A nanobody against secondary thiamine-phosphate synthase enzyme, swap by swap

The starting design is a 120-residue nanobody that lays CDR3 along a strand of its target, secondary thiamine-phosphate synthase enzyme. Nobody measured binding here; all structures and outcomes are computed predictions.

Target: MKFIVQTKGNCDFIDITEKVKELVGQSSVKEGVVLVFVKGSTAAITLIEKEEGIFQDFKEILEKIAPEKADYHHHKKWRDHNGAAHIKSALIKPEVVISLENGSLDLGTWQQIILMDFDEKPREREIIVKIIKGE

Starting nanobody: QVQLQESGGGLVQPGGSLRLSCAASGFTFDGYIMNWVRQAPEKGLEWVSAISGSSRHIYYKDSVKGRFTVSRDNAKNTLYLQMNSLKPEDAAQYYCAKSLIMVSKEFDYRGQGTQVTVSS

Predicted starting complex, target first:
């Protein structure tokens, strides 16, 4: 199962939880795991609380680890200046795996599925949802 | 202030064609997925088509595939729906709507819509 998310650029964080729940509900699978994966090397997915203060804190910490204005070896070989976005994507990971129990995502109350787009420009991100039936 | 204004509806015979337009203002048009949705009398909203900000991703409801073509002109902040081979079941009030997730239940629509009537 797949869907598209339009991001607005400039480190855009988007809650995709309800769309993932909708797709899981269509499958009739009761037990297993759900993979949620973003196709792209400058975006990531994580479980975090949907809260503007936490989002701001997260962005500030990522800027300390992979500053946008740093010189990256990636920039010397390639014409784009996305070195920070690639590093952030690899550090956070492009996916989450969530337990599926009794037909529902087994999420904590403050765990939303958040797409994090580290690119400066608007993007159209493809999200893959795969359900693996099991116990 | 977000504004969406639909136009181009009318009365056509079965098999006829119409082209709907949606003029948008008050938001960054190319930063949103644009959608066509419709509502027949005493029915809920039905999603019809969606097009991504760059037009790279285009989706249609199965019943309109091959008959309807969605497009957008980002320089003019305008969304279009070319409707060919119209059928009585296409008769509805048509609205444009913006979203961030393709084929979402959450639409932001604010226009009056435009009426499409198909007479036998």
């Amino acid at each position: 199962m797949k869907f598209i998310v339009q991001t607005k650029g400039n480190c855009d964080f988007i809650d995709i939880t309800e769309k993932v729940k909708e797709l899981v509900g269509q499958s009739s699978v009761k037990e297993g795991v759900v993979l949620v994966f973003v196709k792209g090397s400058t975006a990531a997915i994580t479980l975090i609380e949907k809260e503007e203060g936490i989002f701001q804190d997260f962005k500030e910490i990522l800027e300390k680890i992979a500053p946008e204005k740093a010189d990256y070896h990636h920039h010397k070989k390639w014409r784009d200046h996305n070195g920070a976005a690639h590093i952030k994507s690899a550090l956070i990971k492009p996916e989450v795996v969530i337990s599926l129990e009794n037909g529902s995502l087994d999420l904590g109350t403050w765990q939303q599925i958040i797409l994090m787009d580290f690119d400066e420009k608007p993007r159209e991100r493809e999200i893959i949802v795969k359900i693996i039936k099991g116990e | 202030q977000v504004q969406l204004q639909e136009s181009g509806g009318g009365l056509v015979q079965p098999g006829g064609s119409l082209r709907l337009s949606c003029a948008a203002s008050g938001f960054t048009f190319d930063g949103y997925i644009m959608n066509w949705v419709r509502q027949a009398p005493e029915k809920g909203l039905e999603w019809v088509s969606a097009i991504s900000g760059s037009s790279r991703h285009i989706y249609y409801k199965d019943s309109v595939k091959g008959r309807f073509t969605v497009s957008r002109d980002n320089a003019k902040n305008t969304l279009y729906l070319q409707m060919n081979s119209l059928k009585p079941e296409d008769a509805a009030q048509y609205y444009c709507a913006k979203s961030l997730i393709m084929v979402s239940k959450e639409f932001d629509y604010r226009g009056q819509g435009t009426q499409v009537t198909v007479s036998s």

Numbering is sequential along each chain, with no antibody scheme. In CDR3, Leu100 and Met102 pair backbone to backbone with target Gln6 and Ile4. Between them, Ile101 rests against target Phe3, Val5, Ile16 and Lys19. In CDR2, Ser52, Gly53 and Ser54 hydrogen-bond to target Glu124. Each variant is built on the current lead and compared with it, beginning with this design.

Take G53E with S54N first: predicted binding is greatly diminished. Both original backbones bond to target Glu124, and Gly53 also bonds to target Gln6. The variant has no reliable placement, perhaps because this turn cannot accommodate larger side chains.

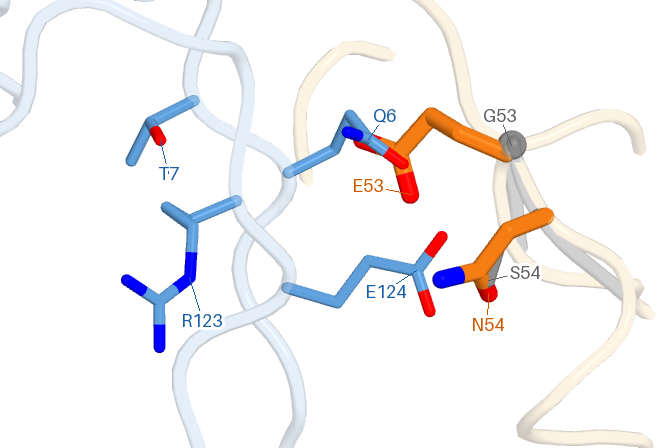
G53E and S54N overlaid on the earlier pose near target Gln6 and Glu124, with old side chains gray, new ones orange and target residues blue. These views use one predicted model apiece and draw its polar contacts as dashes; only those that persist from model to model count as bonds in the text.

S54H with H57W seems to hurt modelled binding. Ser54 bonds to target Glu124, while His57 lies against that residue and target Ile4. Bigger rings may crowd the site, though the new contacts are uncertain.

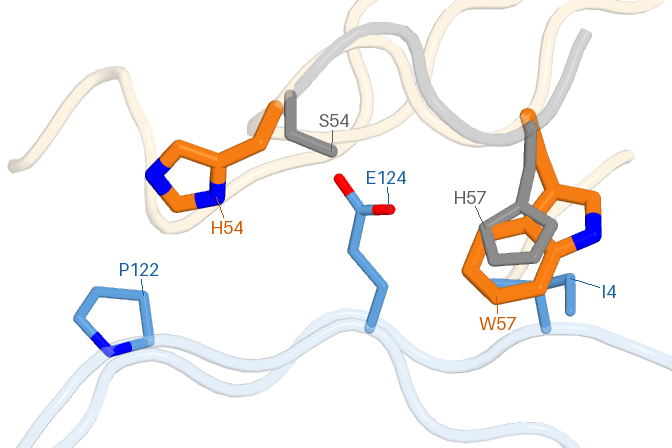
S54H and H57W beside target Ile4, Pro122 and Glu124.

After S55L and H57E, binding is predicted to be weaker, with no dependable pose. Ser55 only grazes target Glu124, but His57 sits against it, so an acid at 57 plausibly brings repulsion.

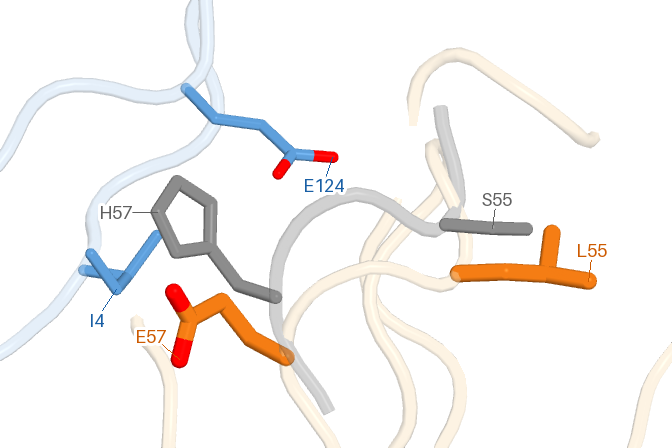
S55L and H57E with target Ile4 and Glu124.

Next come S54R and H57S, and computed binding is sharply reduced. Arginine might seem a natural partner for target Glu124, yet no clear binding mode emerges. Losing the Ser54 hydroxyl and the His57 packing may outweigh any attraction.

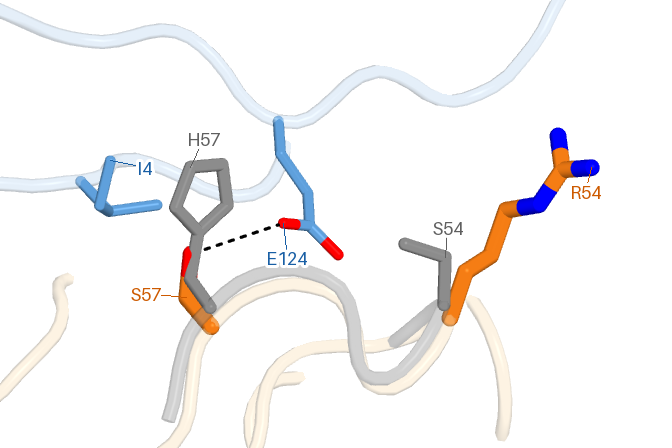
S54R and H57S near target Ile4 and Glu124.

L100I with I101Q appears to hurt predicted binding badly, leaving the pose unresolved. Glutamine puts a polar amide where Ile101 meets a largely hydrophobic patch around target Phe3. That looks costly, although the altered branching at 100 could contribute.

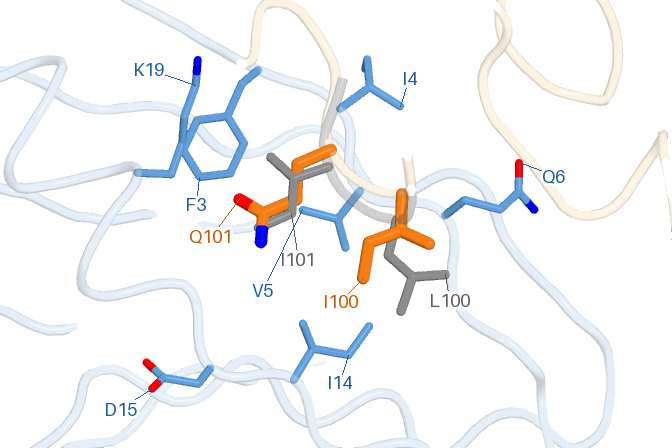
L100I and I101Q among target Phe3, Val5, Gln6 and Lys19.

Expected binding after G31W and M102E is weaker, and the placement is doubtful. Gly31 in CDR1 just brushes target Gln6 and Lys8, so tryptophan may not fit. Glutamate is also a poor chemical substitute for Met102 against target Ile4.

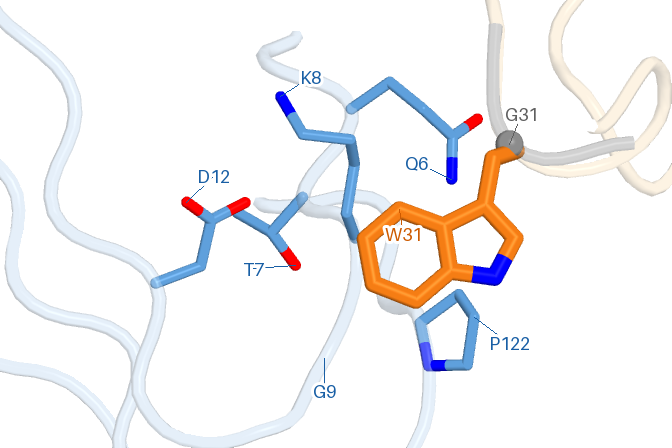
G31W overlaid on the earlier pose near target Gln6, Lys8 and Pro122.

With I33W and Y59M, modelled binding is heavily diminished. Ile33 in CDR1 leans on target Gln6, whereas Tyr59 in CDR2 hardly reaches target Ile4. Tryptophan may be too bulky, but there is no trustworthy pose to check.

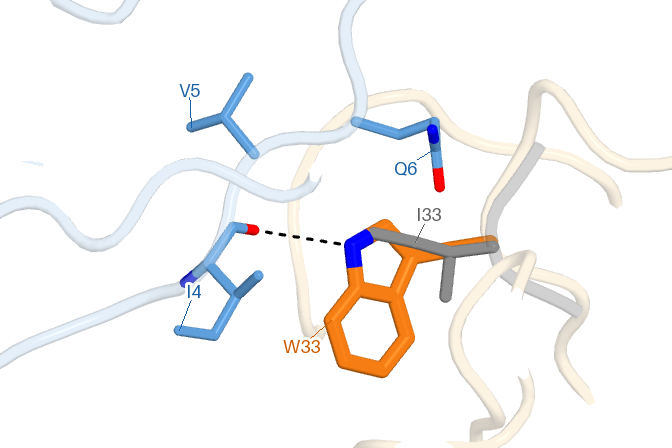
I33W beside target Ile4, Val5 and Gln6.

Y59F with S104F seems very harmful to predicted binding, and no convincing pose remains. Tyr59 is peripheral and Ser104 in CDR3 has no consistent target partner, so the contacts don't explain this loss.

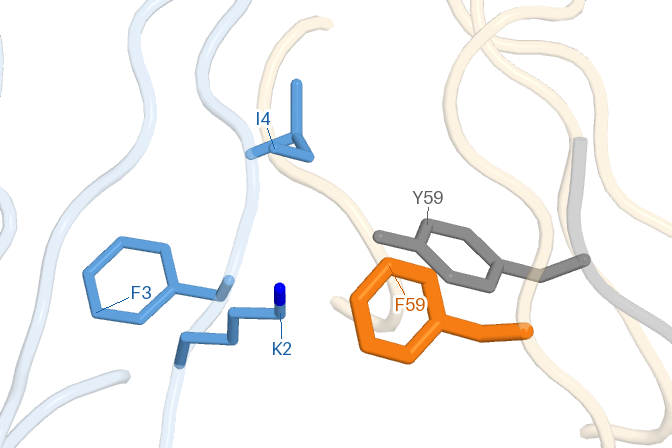
Y59F near target Lys2, Phe3 and Ile4.

After I33T and Y59F, computed binding is much weaker and the pose uncertain. Threonine offers less hydrocarbon to lay against target Gln6. However, every variant that changes Tyr59 fares badly, so position 33 cannot take the blame alone.

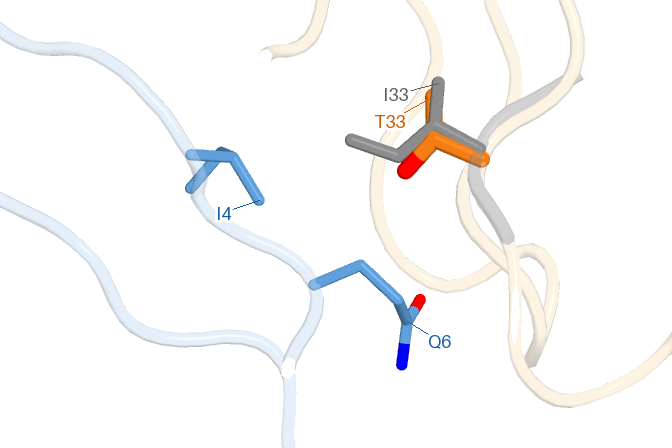
I33T overlaid on the earlier pose by target Ile4 and Gln6.

Now consider D30L with H57I: predicted binding is enhanced. Asp30 in CDR1 only skims target Gln6, whereas Leu30 settles against Pro122 in a target loop. Ile57 keeps the histidine's contacts with target Ile4 and Glu124, and the nanobody's unchanged Arg56 gains a salt bridge to that glutamate. Both the nonpolar packing and the charge pair could help. The two swaps carry forward in the current lead.

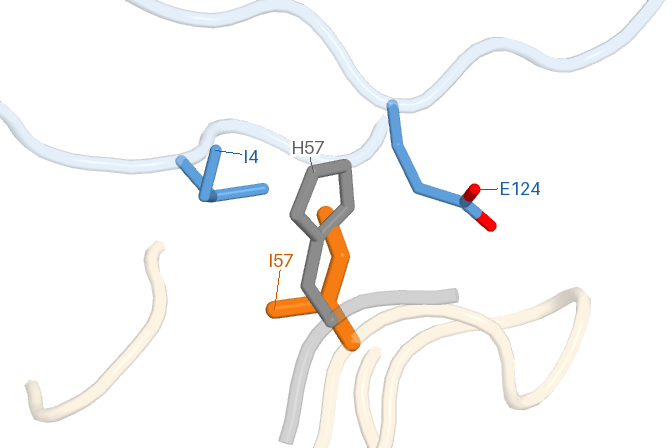
H57I with target Ile4 and Glu124.

Y32H with I33E looks severely damaging to modelled binding. In the current lead, Tyr32 rests on target Lys8 and Ile33 on target Gln6. The variant cannot be placed reliably, possibly because partly burying a charge at 33 is expensive.

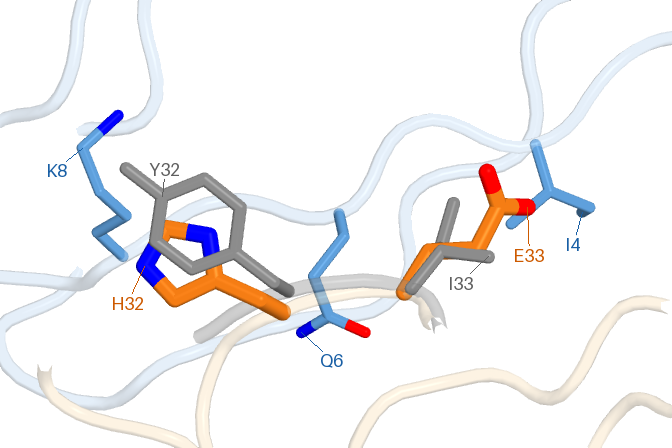
Y32H and I33E overlaid on the earlier pose near target Gln6 and Lys8.

Binding after Y32Q and S52K is predicted to be far weaker, without a settled pose. Besides removing the ring beside target Lys8, this replaces the small serine bonded to target Glu124. Lysine has a complementary charge but is probably too long for that spot.

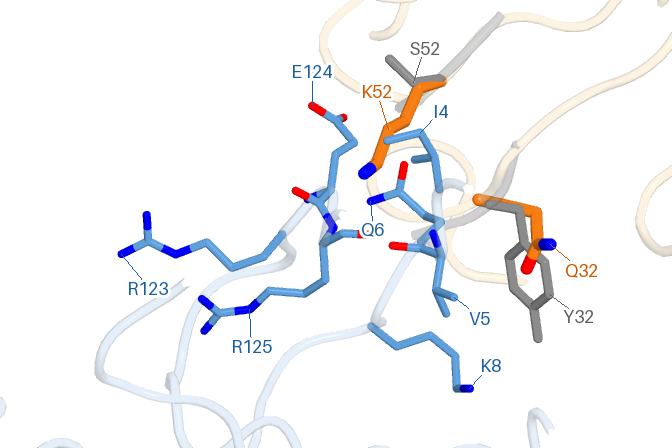
Y32Q and S52K overlaid on the earlier pose near target Lys8 and Glu124.

With R56Y and M102Q, expected binding falls steeply and the new contacts are unclear. Tyrosine cannot keep the salt bridge to target Glu124, and glutamine is more polar than methionine against target Ile4. Either could account for the drop.

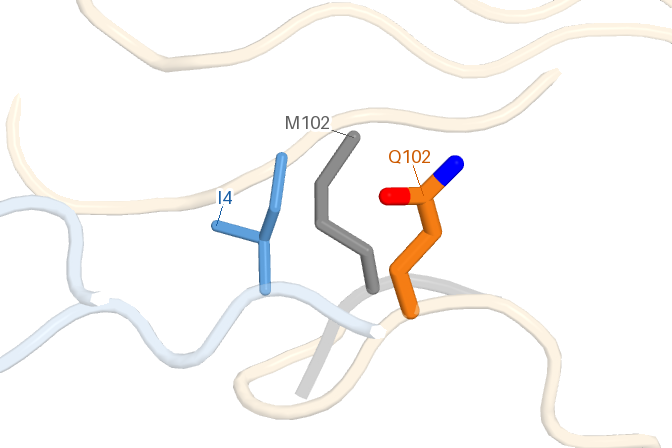
M102Q beside target Ile4.

L100R with V103A seems to help predicted binding. Arg100 keeps the backbone pairing with target Gln6 and adds a hydrogen bond to that residue's backbone. It also lies against target Lys8 and Ile14 and forms a salt bridge with target Asp12, apparently tolerating the lysine's like charge. Ala103 retains valine's backbone bond to target Lys19. The new contacts point to arginine, though neither swap is tested alone. Both join the current lead.

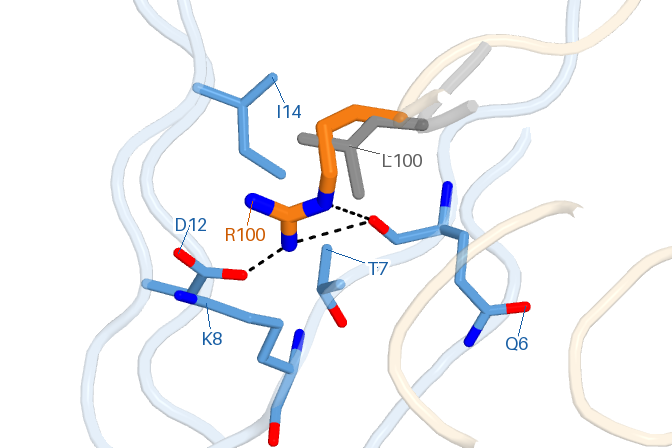
L100R among target Gln6, Lys8, Asp12 and Ile14.

After I33Q and S54Y, modelled binding is much weaker, with no credible placement. Glutamine changes the nonpolar surface facing target Gln6, and tyrosine probably holds its hydroxyl too far out to copy serine's bond to target Glu124.

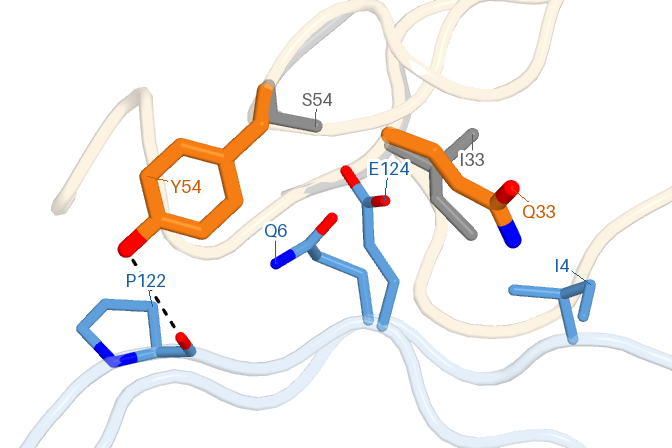
I33Q and S54Y near target Gln6, Pro122 and Glu124.

Turning to Y32N with K105S, computed binding is improved. Asn32 gives up the packing on target Lys8 and merely grazes target Gln6, while Ser105 in CDR3 loses a faint contact with target Glu22. These contacts don't explain the gain, but it suggests that the earlier Tyr32 variants may have suffered from their partner swaps. The current lead takes both changes.

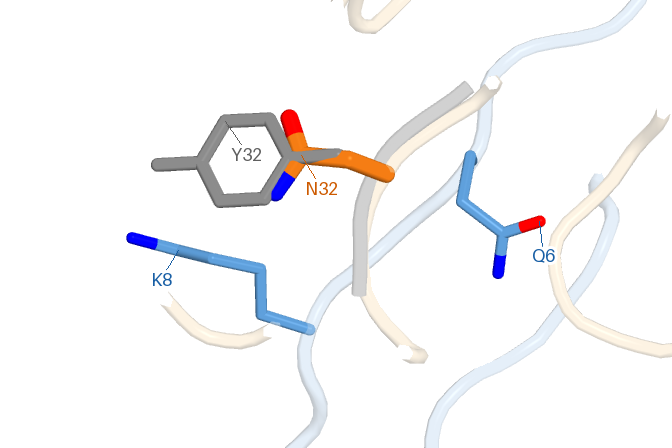
Y32N beside target Gln6 and Lys8.

S52D with R100K appears to hurt predicted binding greatly, and the pose becomes unreliable. Aspartate would put a negative charge beside target Glu124. Lysine keeps the positive charge at 100 but may not reproduce arginine's bonds to target Gln6 and Asp12.

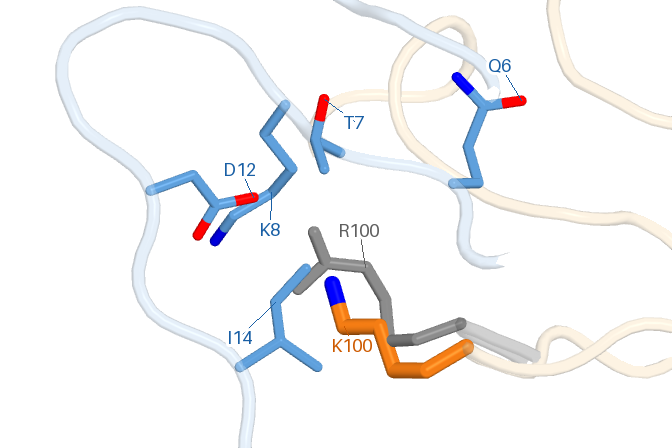
R100K overlaid on the earlier pose near target Gln6, Lys8 and Asp12.

Expected binding after G31D and R100T is far weaker. Thr100 keeps the backbone pairing with target Gln6 and the contact with target Ile14, but loses the extra hydrogen bond, the packing on target Lys8 and the salt bridge to target Asp12. Asp31 now meets target Lys8 and Pro122, while the nanobody's Leu30 leaves that proline and its Ile101 picks up target Val5. The added contacts apparently cannot make up for the lost ones.

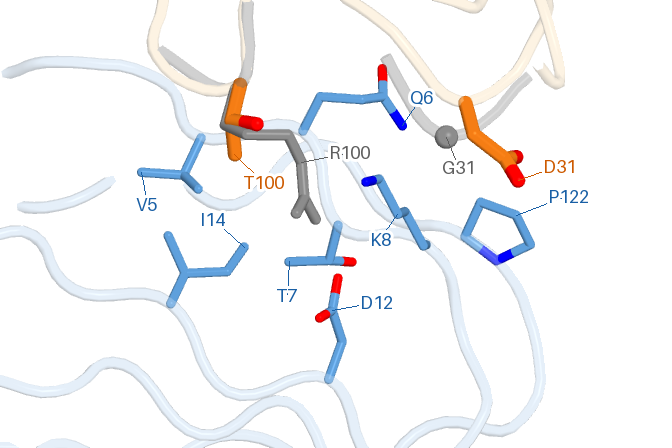
G31D and R100T among target Gln6, Lys8, Asp12, Ile14 and Pro122.

The best design overall carries D30L, Y32N, H57I, L100R, V103A and K105S. It is predicted to bind far better than the start, with moderate confidence in the modelled interface.

Final nanobody: QVQLQESGGGLVQPGGSLRLSCAASGFTFLGNIMNWVRQAPEKGLEWVSAISGSSRIIYYKDSVKGRFTVSRDNAKNTLYLQMNSLKPEDAAQYYCAKSRIMASSEFDYRGQGTQVTVSS

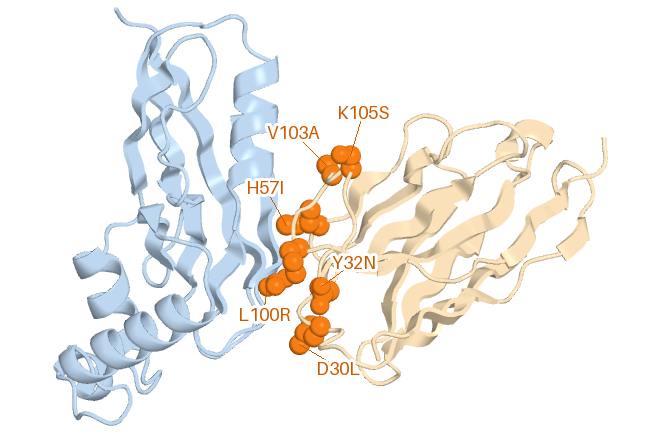
The final complex, with the target pale blue, the nanobody pale orange and side chains that differ from the start as orange spheres.

For this target, the predictions favor a CDR3 whose backbone pairs with target Ile4 and Gln6 and bonds to target Lys19. They favor arginine at 100 to reach target Asp12, with hydrophobic side chains at 101 and 102 over target Phe3 and Ile4. Around target Glu124, they favor the nanobody's small Ser52, Gly53 and Ser54, backed by Arg56. Aliphatic residues at 30, 33 and 57 cover target Pro122, Gln6 and Ile4, respectively.

They disfavor bulk or charge at 52 to 54, acids near target Glu124, polar replacements at 33, 101 and 102, and changes to the nanobody's Gly31 or Tyr59. Since every variant makes two swaps, each preference at a single position remains an inference.